Shaping a minibinder against a DUF1476 protein

The target is a DUF1476 domain-containing protein from Aurantimonadaceae. Its binding site is a mostly helical surface that combines hydrophobic and charged side chains.

Target sequence: MSLNDRGHDHEGRYAHDEERKFRIEARATKLLGLWAAGKLGKTGTDGEAYAAQLVNLDLGAAGPQDVFARIRADFDAAGVQQSDHQIERHRTECLEEAEKQVAAS

Starting minibinder, 83 residues: SVESVLVAPDGDLIYIRIRLREGGKTRAGPAVIPRPDDDAAAERAVEEAIRSLVPAEVSVKAIRRGDRVSFQVRLRLLDASAQ

Modelled complex:
């Protein structure tokens, strides 16, 4: 059922729920990317570009693992002192905020 | 076969994710593209992006309700050997 969207009697309902989850995930990764960009000293269009790169990674095959790895590597290279736990905690906060923002739109 | 097609606008960008299932394997094709201000132009941009990811007949319709825009995608994979 959830593994095959084409021709299913759940098509309308699951397509809507899946799109909502996708919007929340993409928004959360954008928020996380903007936060990370700020820690890296990237602002304005540079910060937005960084966040977009992370969203693109999130949408790929490995998804969240690639995003975490990218942030970890960038922080290490820049000397940003944020632990793995701090990154994960902020990701959770971004998911909660993204859910609120998508629900309000 | 097409497992899913997801399109989400967010600010000045449109996020696209296509998942295909072929021979028991799942393949995903992401794209992040600029979002045109014009809905018809956005439809064409999404269609073009999807065609660059998979060989398919594509129809995209932008659905505007107030300030919110969503995209309906109809996609049929092309069989190059049959056509």
């Amino acid at each position: 059922m959830s593994l095959n969207d084409r021709g299913h009697d759940h098509e309308g309902r699951y397509a809507h729920d899946e799109e909502r989850k996708f919007r929340i995930e993409a928004r959360a990764t954008k928020l996380l990317g903007l936060w990370a960009a700020g820690k890296l000293g990237k602002t304005g269009t540079d910060g937005e570009a960084y966040a977009a790169q992370l969203v693109n990674l999130d949408l790929g095959a490995a998804g969240p693992q690639d995003v975490f790895a990218r942030i970890r590597a960038d922080f290490d290279a820049a000397g940003v002192q944020q632990s793995d736990h701090q990154i994960e905690r902020h990701r959770t906060e971004c998911l909660e905020e993204a859910e609120k923002q998508v629900a309000a739109s | 076969s097409v497992e899913s097609v997801l399109v989400a606008p967010d600010g000045d960008l449109i996020y696209i994710r296509i998942r295909l299932r072929e021979g028991g394997k799942t393949r995903a094709g992401p794209a992040v593209i600029p979002r045109p201000d014009d809905d018809a132009a956005a439809e064409r941009a999404v269609e073009e992006a999807i065609r660059s990811l998979v060989p398919a007949e594509v129809s995209v319709k932008a659905i505007r309700r107030g300030d919110r825009v969503s995209f309906q995608v109809r996609l049929r994979l092309l069989d190059a050997s049959a056509q």

On the target, F22, A26, A52, V55 and L59 supply the hydrophobic surface. E18, E19 and E25 are acidic, R23, R27 and K30 are basic, and the site extends past N56 to a loop holding G60 and A61. All structures and binding outcomes described here are computed, not measured.

The binder meets this site with its strands. Its L6, A8, Y15 and R17 gather around target F22, while its P30 rests on target L59 and G60. Salt bridges join binder D10 to target R27 and binder R17 to target E25. Each candidate makes one or more substitutions in the parent, meaning the best binder so far.

For the first candidate, P30F, the predicted outcome is a loss of affinity. Proline in the binder's third strand fits against target L59 and G60, whereas the phenylalanine version cannot be placed reliably. A bulky aromatic ring may be too much where the target's backbone comes so close.

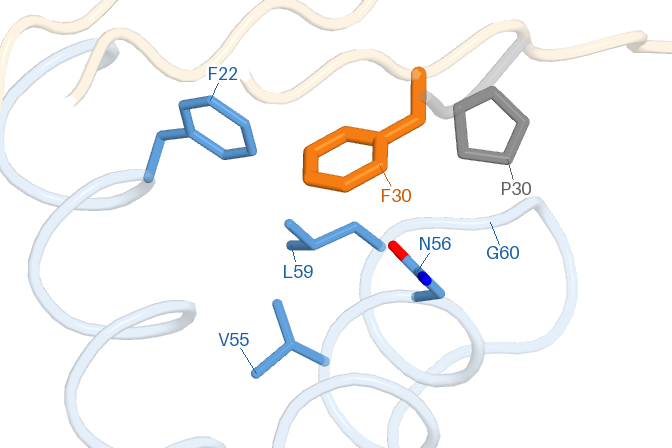
P30F near target F22, V55, N56, L59 and G60, with the old side chain in gray, the new one in orange and target residues in blue. Throughout, dashed lines are the polar contacts of just the one model drawn; a bond that most other predictions lack is treated as absent in the text.

The binder bearing L6S+A8G+Y15T+R68P is predicted to engage the target less tightly than the parent does. Three side chains around target F22 shrink together, including the tyrosine that also covers target A26 and V55, and no dependable binding mode emerges. Glycine and proline also tend to destabilize strands, so the blame cannot be assigned to one substitution.

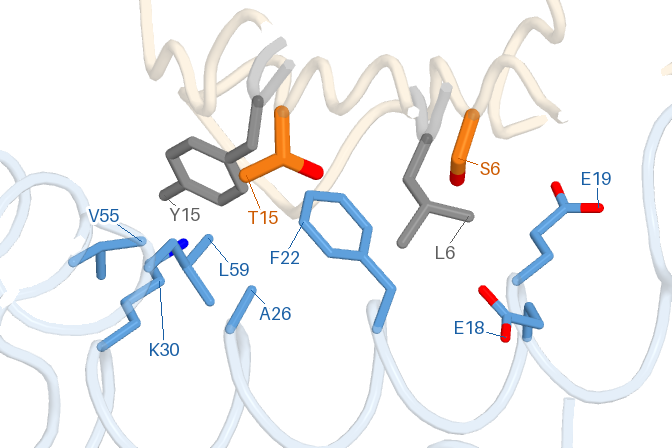
Y15T and L6S with target E18, E19, F22, A26, K30, V55 and L59.

Were the binder to take on A8L, the expected result would be a loss of binding. Alanine tucks its methyl group against target F22 and R23; with leucine, the arrangement of the complex becomes uncertain. The space probably suits only a small side chain.

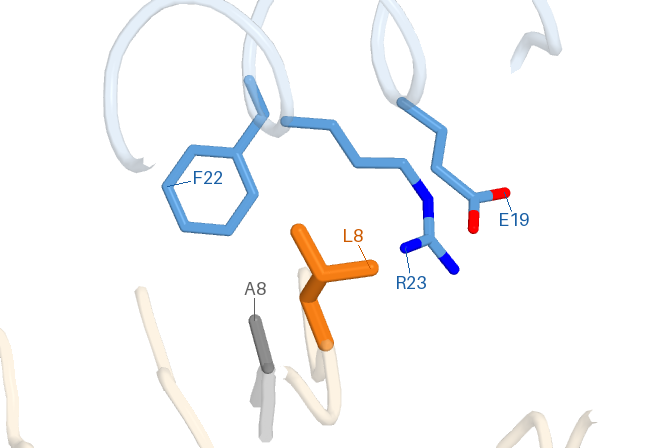
A8L beside target E19, F22 and R23.

With L6V+R68M, the binder is predicted to stick less well than the parent, and its placement is unclear. Methionine removes a positive charge near target R23, which ought to help, but the shorter valine may fail to reach target E18 and F22 as leucine does. The two effects cannot be separated.

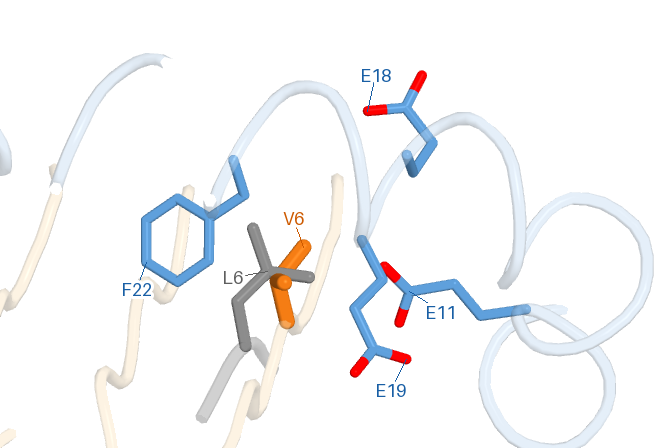
L6V with target E11, E18, E19 and F22.

R17L, set against the parent, computes as weaker. Arginine lies along target F22 and L59 and pairs its charged tip with target E25. Leucine gives no convincing complex, perhaps because this partly polar spot prefers a flexible side chain with a polar end.

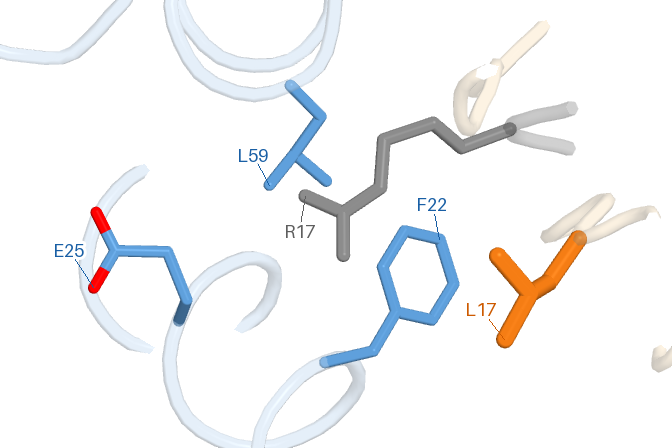
R17L beside target F22, E25 and L59.

For L6R, the prediction is essentially no change in affinity. Arginine keeps leucine's contact with target F22 and replaces the packing on target E18 with a salt bridge. The cost of stripping water from the charges may cancel the benefit. The starting design remains the parent.

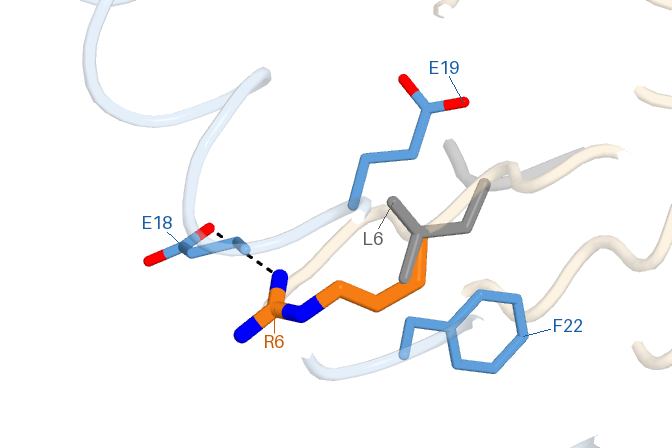
L6R beside target E18, E19 and F22.

The binder bearing L13H is modelled as engaging the target more tightly than the parent does. Neither side chain at this second-strand position keeps contact with the target, but the binder shifts and its D10 gains a salt bridge to target R23. The benefit appears indirect, and L13H is carried forward.

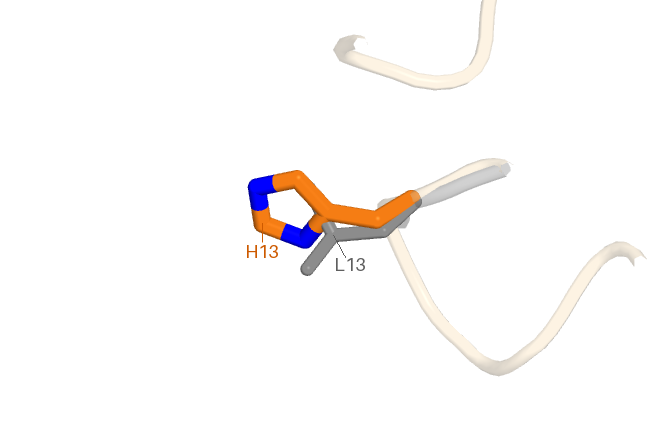
L13H, with the old binder laid onto the new pose.

Adding S70A would be expected to weaken binding. Serine in the fifth strand only grazes target E19, and alanine loses even that. The binder moves, and its R68 gains a hydrogen bond to the backbone of target S105, so the contacts offer no clear explanation for the loss.

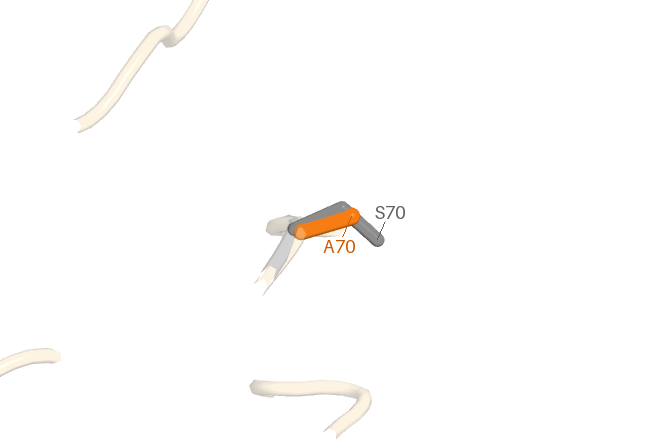
S70A, with the old binder superimposed on the new pose.

The L75S candidate is predicted to hold the target less well than the parent. Leucine here has no lasting target contact, yet serine leaves the binding mode unresolved. Putting a small polar group in its place may disturb the binder's own packing.

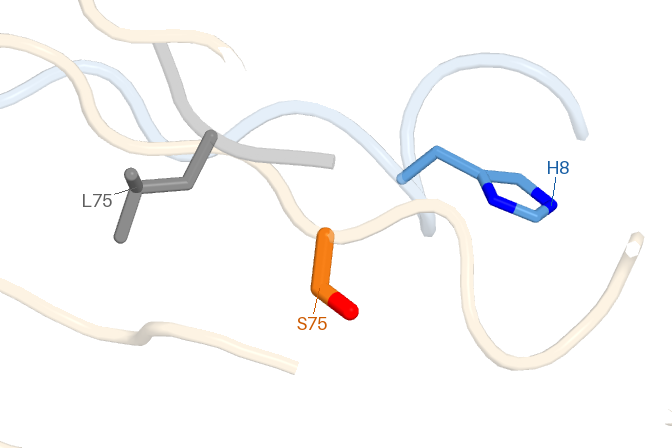
L75S near target H8, with the variant laid onto the earlier design's pose.

R76K and the parent are about equivalent in predicted affinity. The exchange preserves a positive charge, and neither residue engages the target consistently. The parent keeps its arginine.

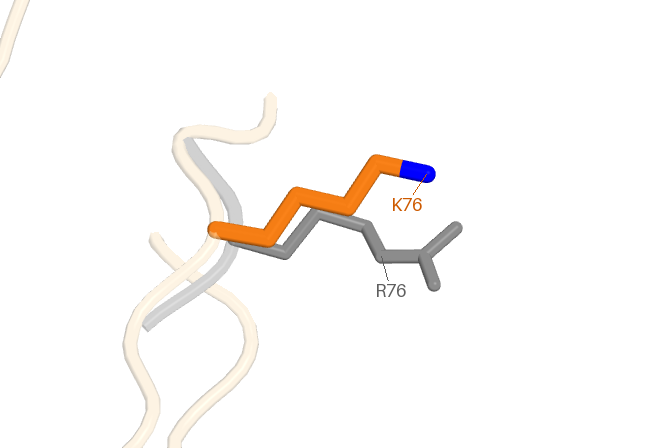
R76K, with the old binder overlaid on the new pose.

For A31I, the predicted outcome is a large loss of affinity. This third-strand alanine makes no persistent target contact, but with isoleucine the binder finds no reliable position. The contacts do not explain this; the larger, branched side chain may crowd the binder's fold.

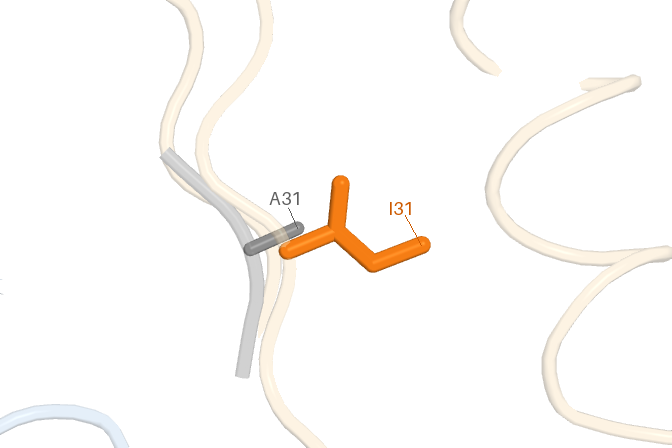
A31I in the binder.

The binder bearing L6H is predicted to engage the target far more tightly than the parent does. In this parent, leucine touches only target F22, while histidine lies against both F22 and E18. A flat, polar ring plausibly suits a place between an aromatic group and an acid. The binder also resettles: its D10 trades target R23 for K30, its R68 hydrogen-bonds to the backbone of target S105, and its R74 meets target D9. L6H joins L13H in the parent.

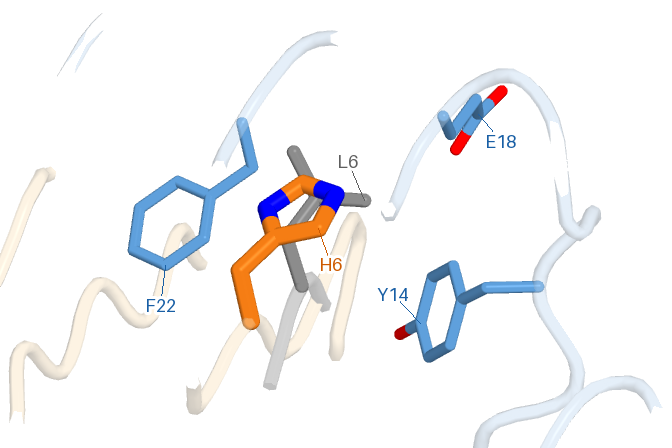
L6H with target Y14, E18 and F22.

Were the binder to take on P30Q+R68Y, the computed result would be improved binding. Glutamine retains proline's contacts with target N56, L59 and G60. Tyrosine gives up arginine's bonds to target S105, but hydrogen-bonds to target E19 and rests against target R23 without repelling it. Elsewhere, binder R19 bonds to the backbone of target G60, and binder A28 meets target A61. Relief of charge repulsion is an attractive explanation, though neither substitution is tested alone. Both are kept.

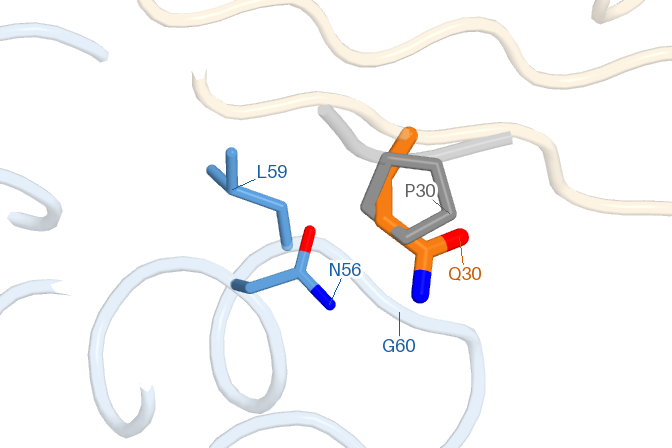
P30Q beside target N56, L59 and G60.

With A28K, the binder is expected to stick about as well as the parent. Lysine preserves alanine's contact with target A61 and adds a hydrogen bond to its backbone. Ordering such a flexible side chain may cost as much as the bond returns, and alanine stays.

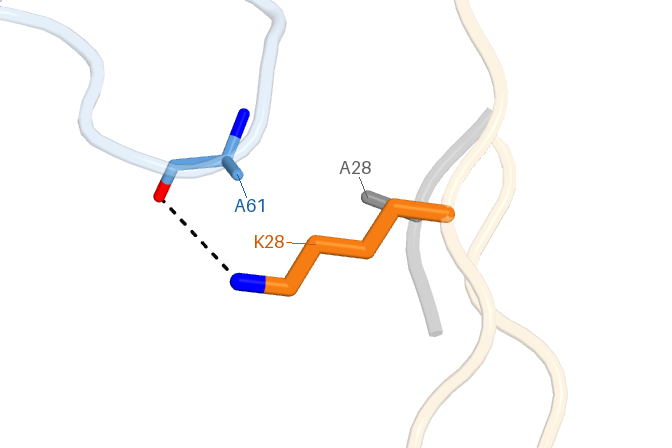
A28K beside target A61.

D12N+G29Y+Q30P+D67N, compared with the parent, is predicted to bind more strongly. The restored proline touches target N56, L59 and G60 just as glutamine does, and the other three positions have no regular target contact before or after. As the binder shifts, its A28 moves from target A61 to G60 and its R19 loses the bond to target G60. Removing two loop charges or stiffening the third strand might help, but the contacts do not single out a cause. All four substitutions pass into the parent.

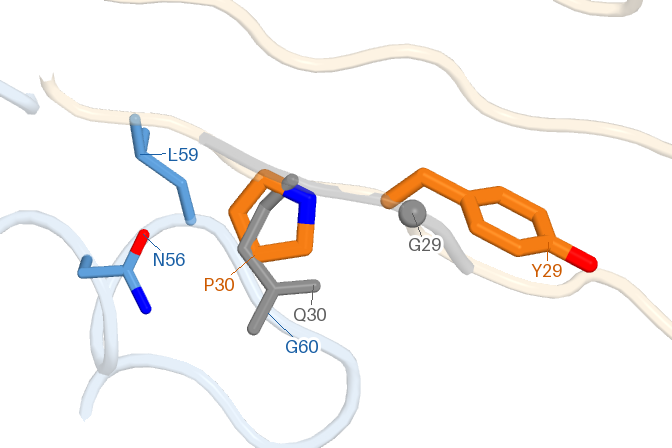
Q30P and G29Y with target N56, L59 and G60.

For F71I, predicted affinity is about unchanged. Phenylalanine has no sustained target contact, and isoleucine merely brushes target E19 as the binder repositions. So light a touch seems to add little, and the substitution is not retained.

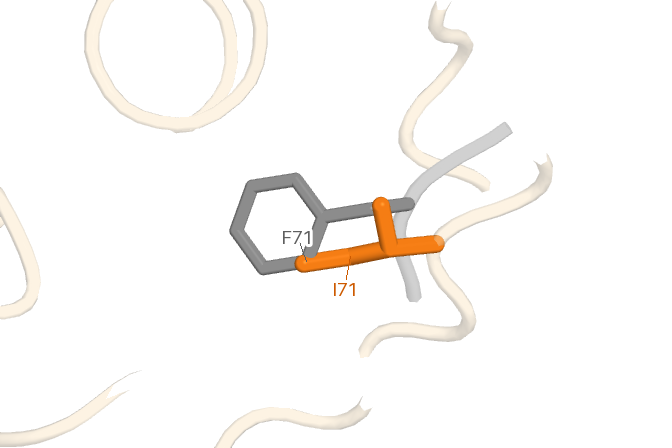
F71I, with the old binder laid onto the new pose.

The binder bearing L75V is modelled as engaging the target about as tightly as the parent, which stays in place. The pose changes, and valine skims target D5 where leucine has no settled contact. Taken with L75S, this suggests that hydrophobic character matters more here than exact shape.

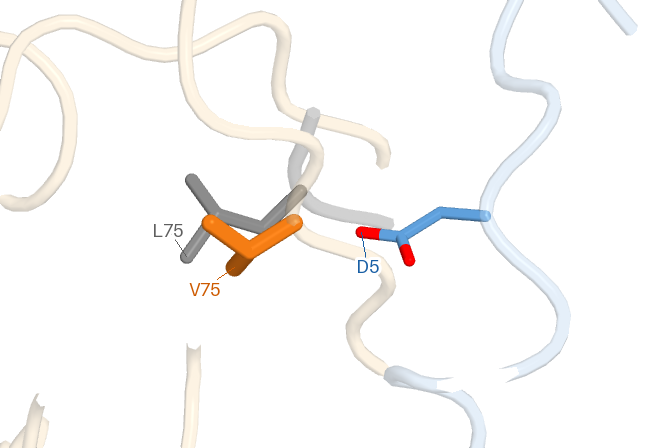
L75V near target D5.

Adopting R17E+A28Y would leave computed binding much the same. Glutamate still lies against target F22 and L59 but forfeits the salt bridge to target E25. Tyrosine extends alanine's contact with target G60 to A61, while binder P30 loses touch with G60. A gain may offset a loss, or the salt bridge may be dispensable when the side chain stays polar. Neither substitution is kept.

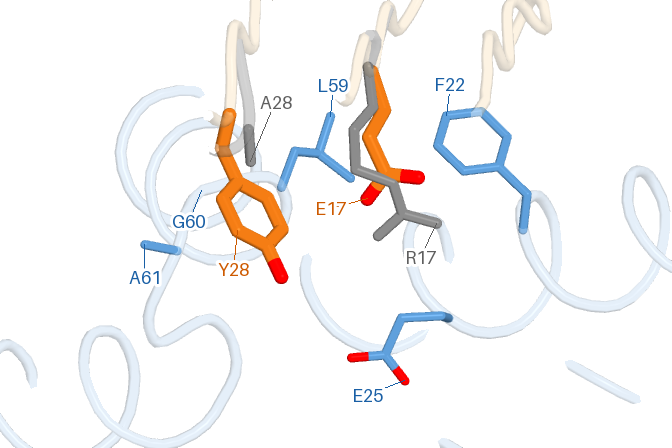
R17E and A28Y with target F22, E25, L59, G60 and A61.

The R74M candidate is predicted to stick about as well as the parent. Binder R74 no longer holds a stable target contact in this parent, and methionine makes none either. A shift lets binder Y68 pack against target E19, without evident benefit, so the parent stands.

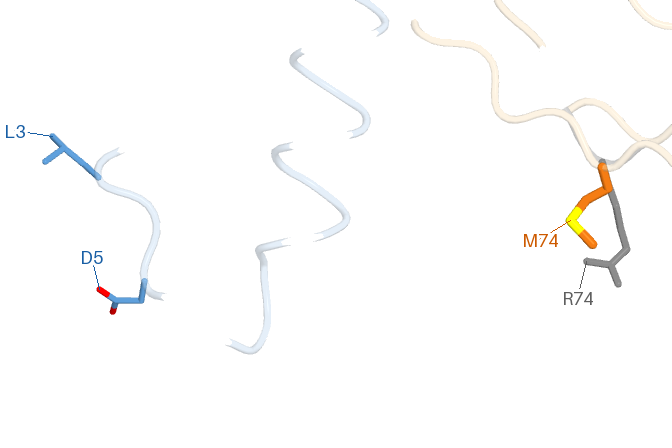
R74M near target L3 and D5.

The best design overall therefore carries L6H+D12N+L13H+G29Y+D67N+R68Y, with position 30 back at proline. It is predicted to bind far better than the starting design, and its interface is modelled with confidence.

Final sequence: SVESVHVAPDGNHIYIRIRLREGGKTRAYPAVIPRPDDDAAAERAVEEAIRSLVPAEVSVKAIRRGNYVSFQVRLRLLDASAQ

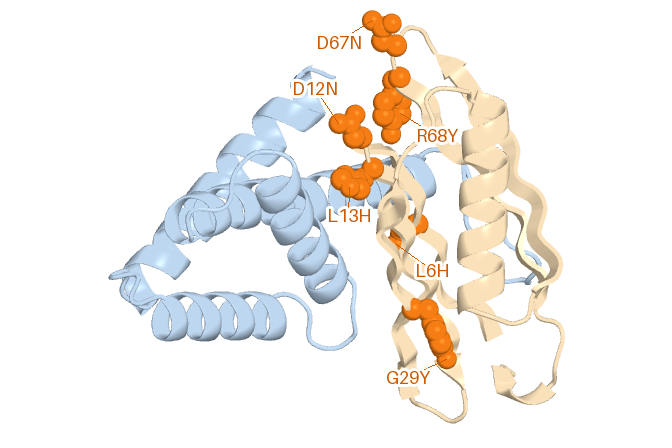
The whole final complex, with the target in pale blue, the binder in pale orange and side chains that differ from the start as orange spheres.

Against this target, the predictions favor strands that surround target F22 with binder positions 6, 8, 15 and 17. Histidine at 6, which also reaches target E18, gives the clearest single gain. Position 8 favors a small alanine, and tyrosine at 15 extends the cover to target A26 and V55. At 17, arginine offers both packing and a partner for target E25, although glutamate is tolerated alongside A28Y.

Around this center, the favored design pairs binder D10 with target R27 and K30, and uses a neutral tyrosine at 68 to hydrogen-bond with target E19 and R23. The binder's compact A28, P30 and V32 cover the target from A52 to G60, and the backbone of binder E3 bonds to target R6. Several of these roles rest on modelled contacts rather than on isolated substitutions.

The predictions argue against leucine at binder positions 8 or 17, phenylalanine at 30, and trimming several side chains around target F22 at once. Positions with little or no target contact matter too: they favor histidine over leucine at 13, alanine over isoleucine at 31, serine over alanine at 70, and a hydrophobic residue at 75.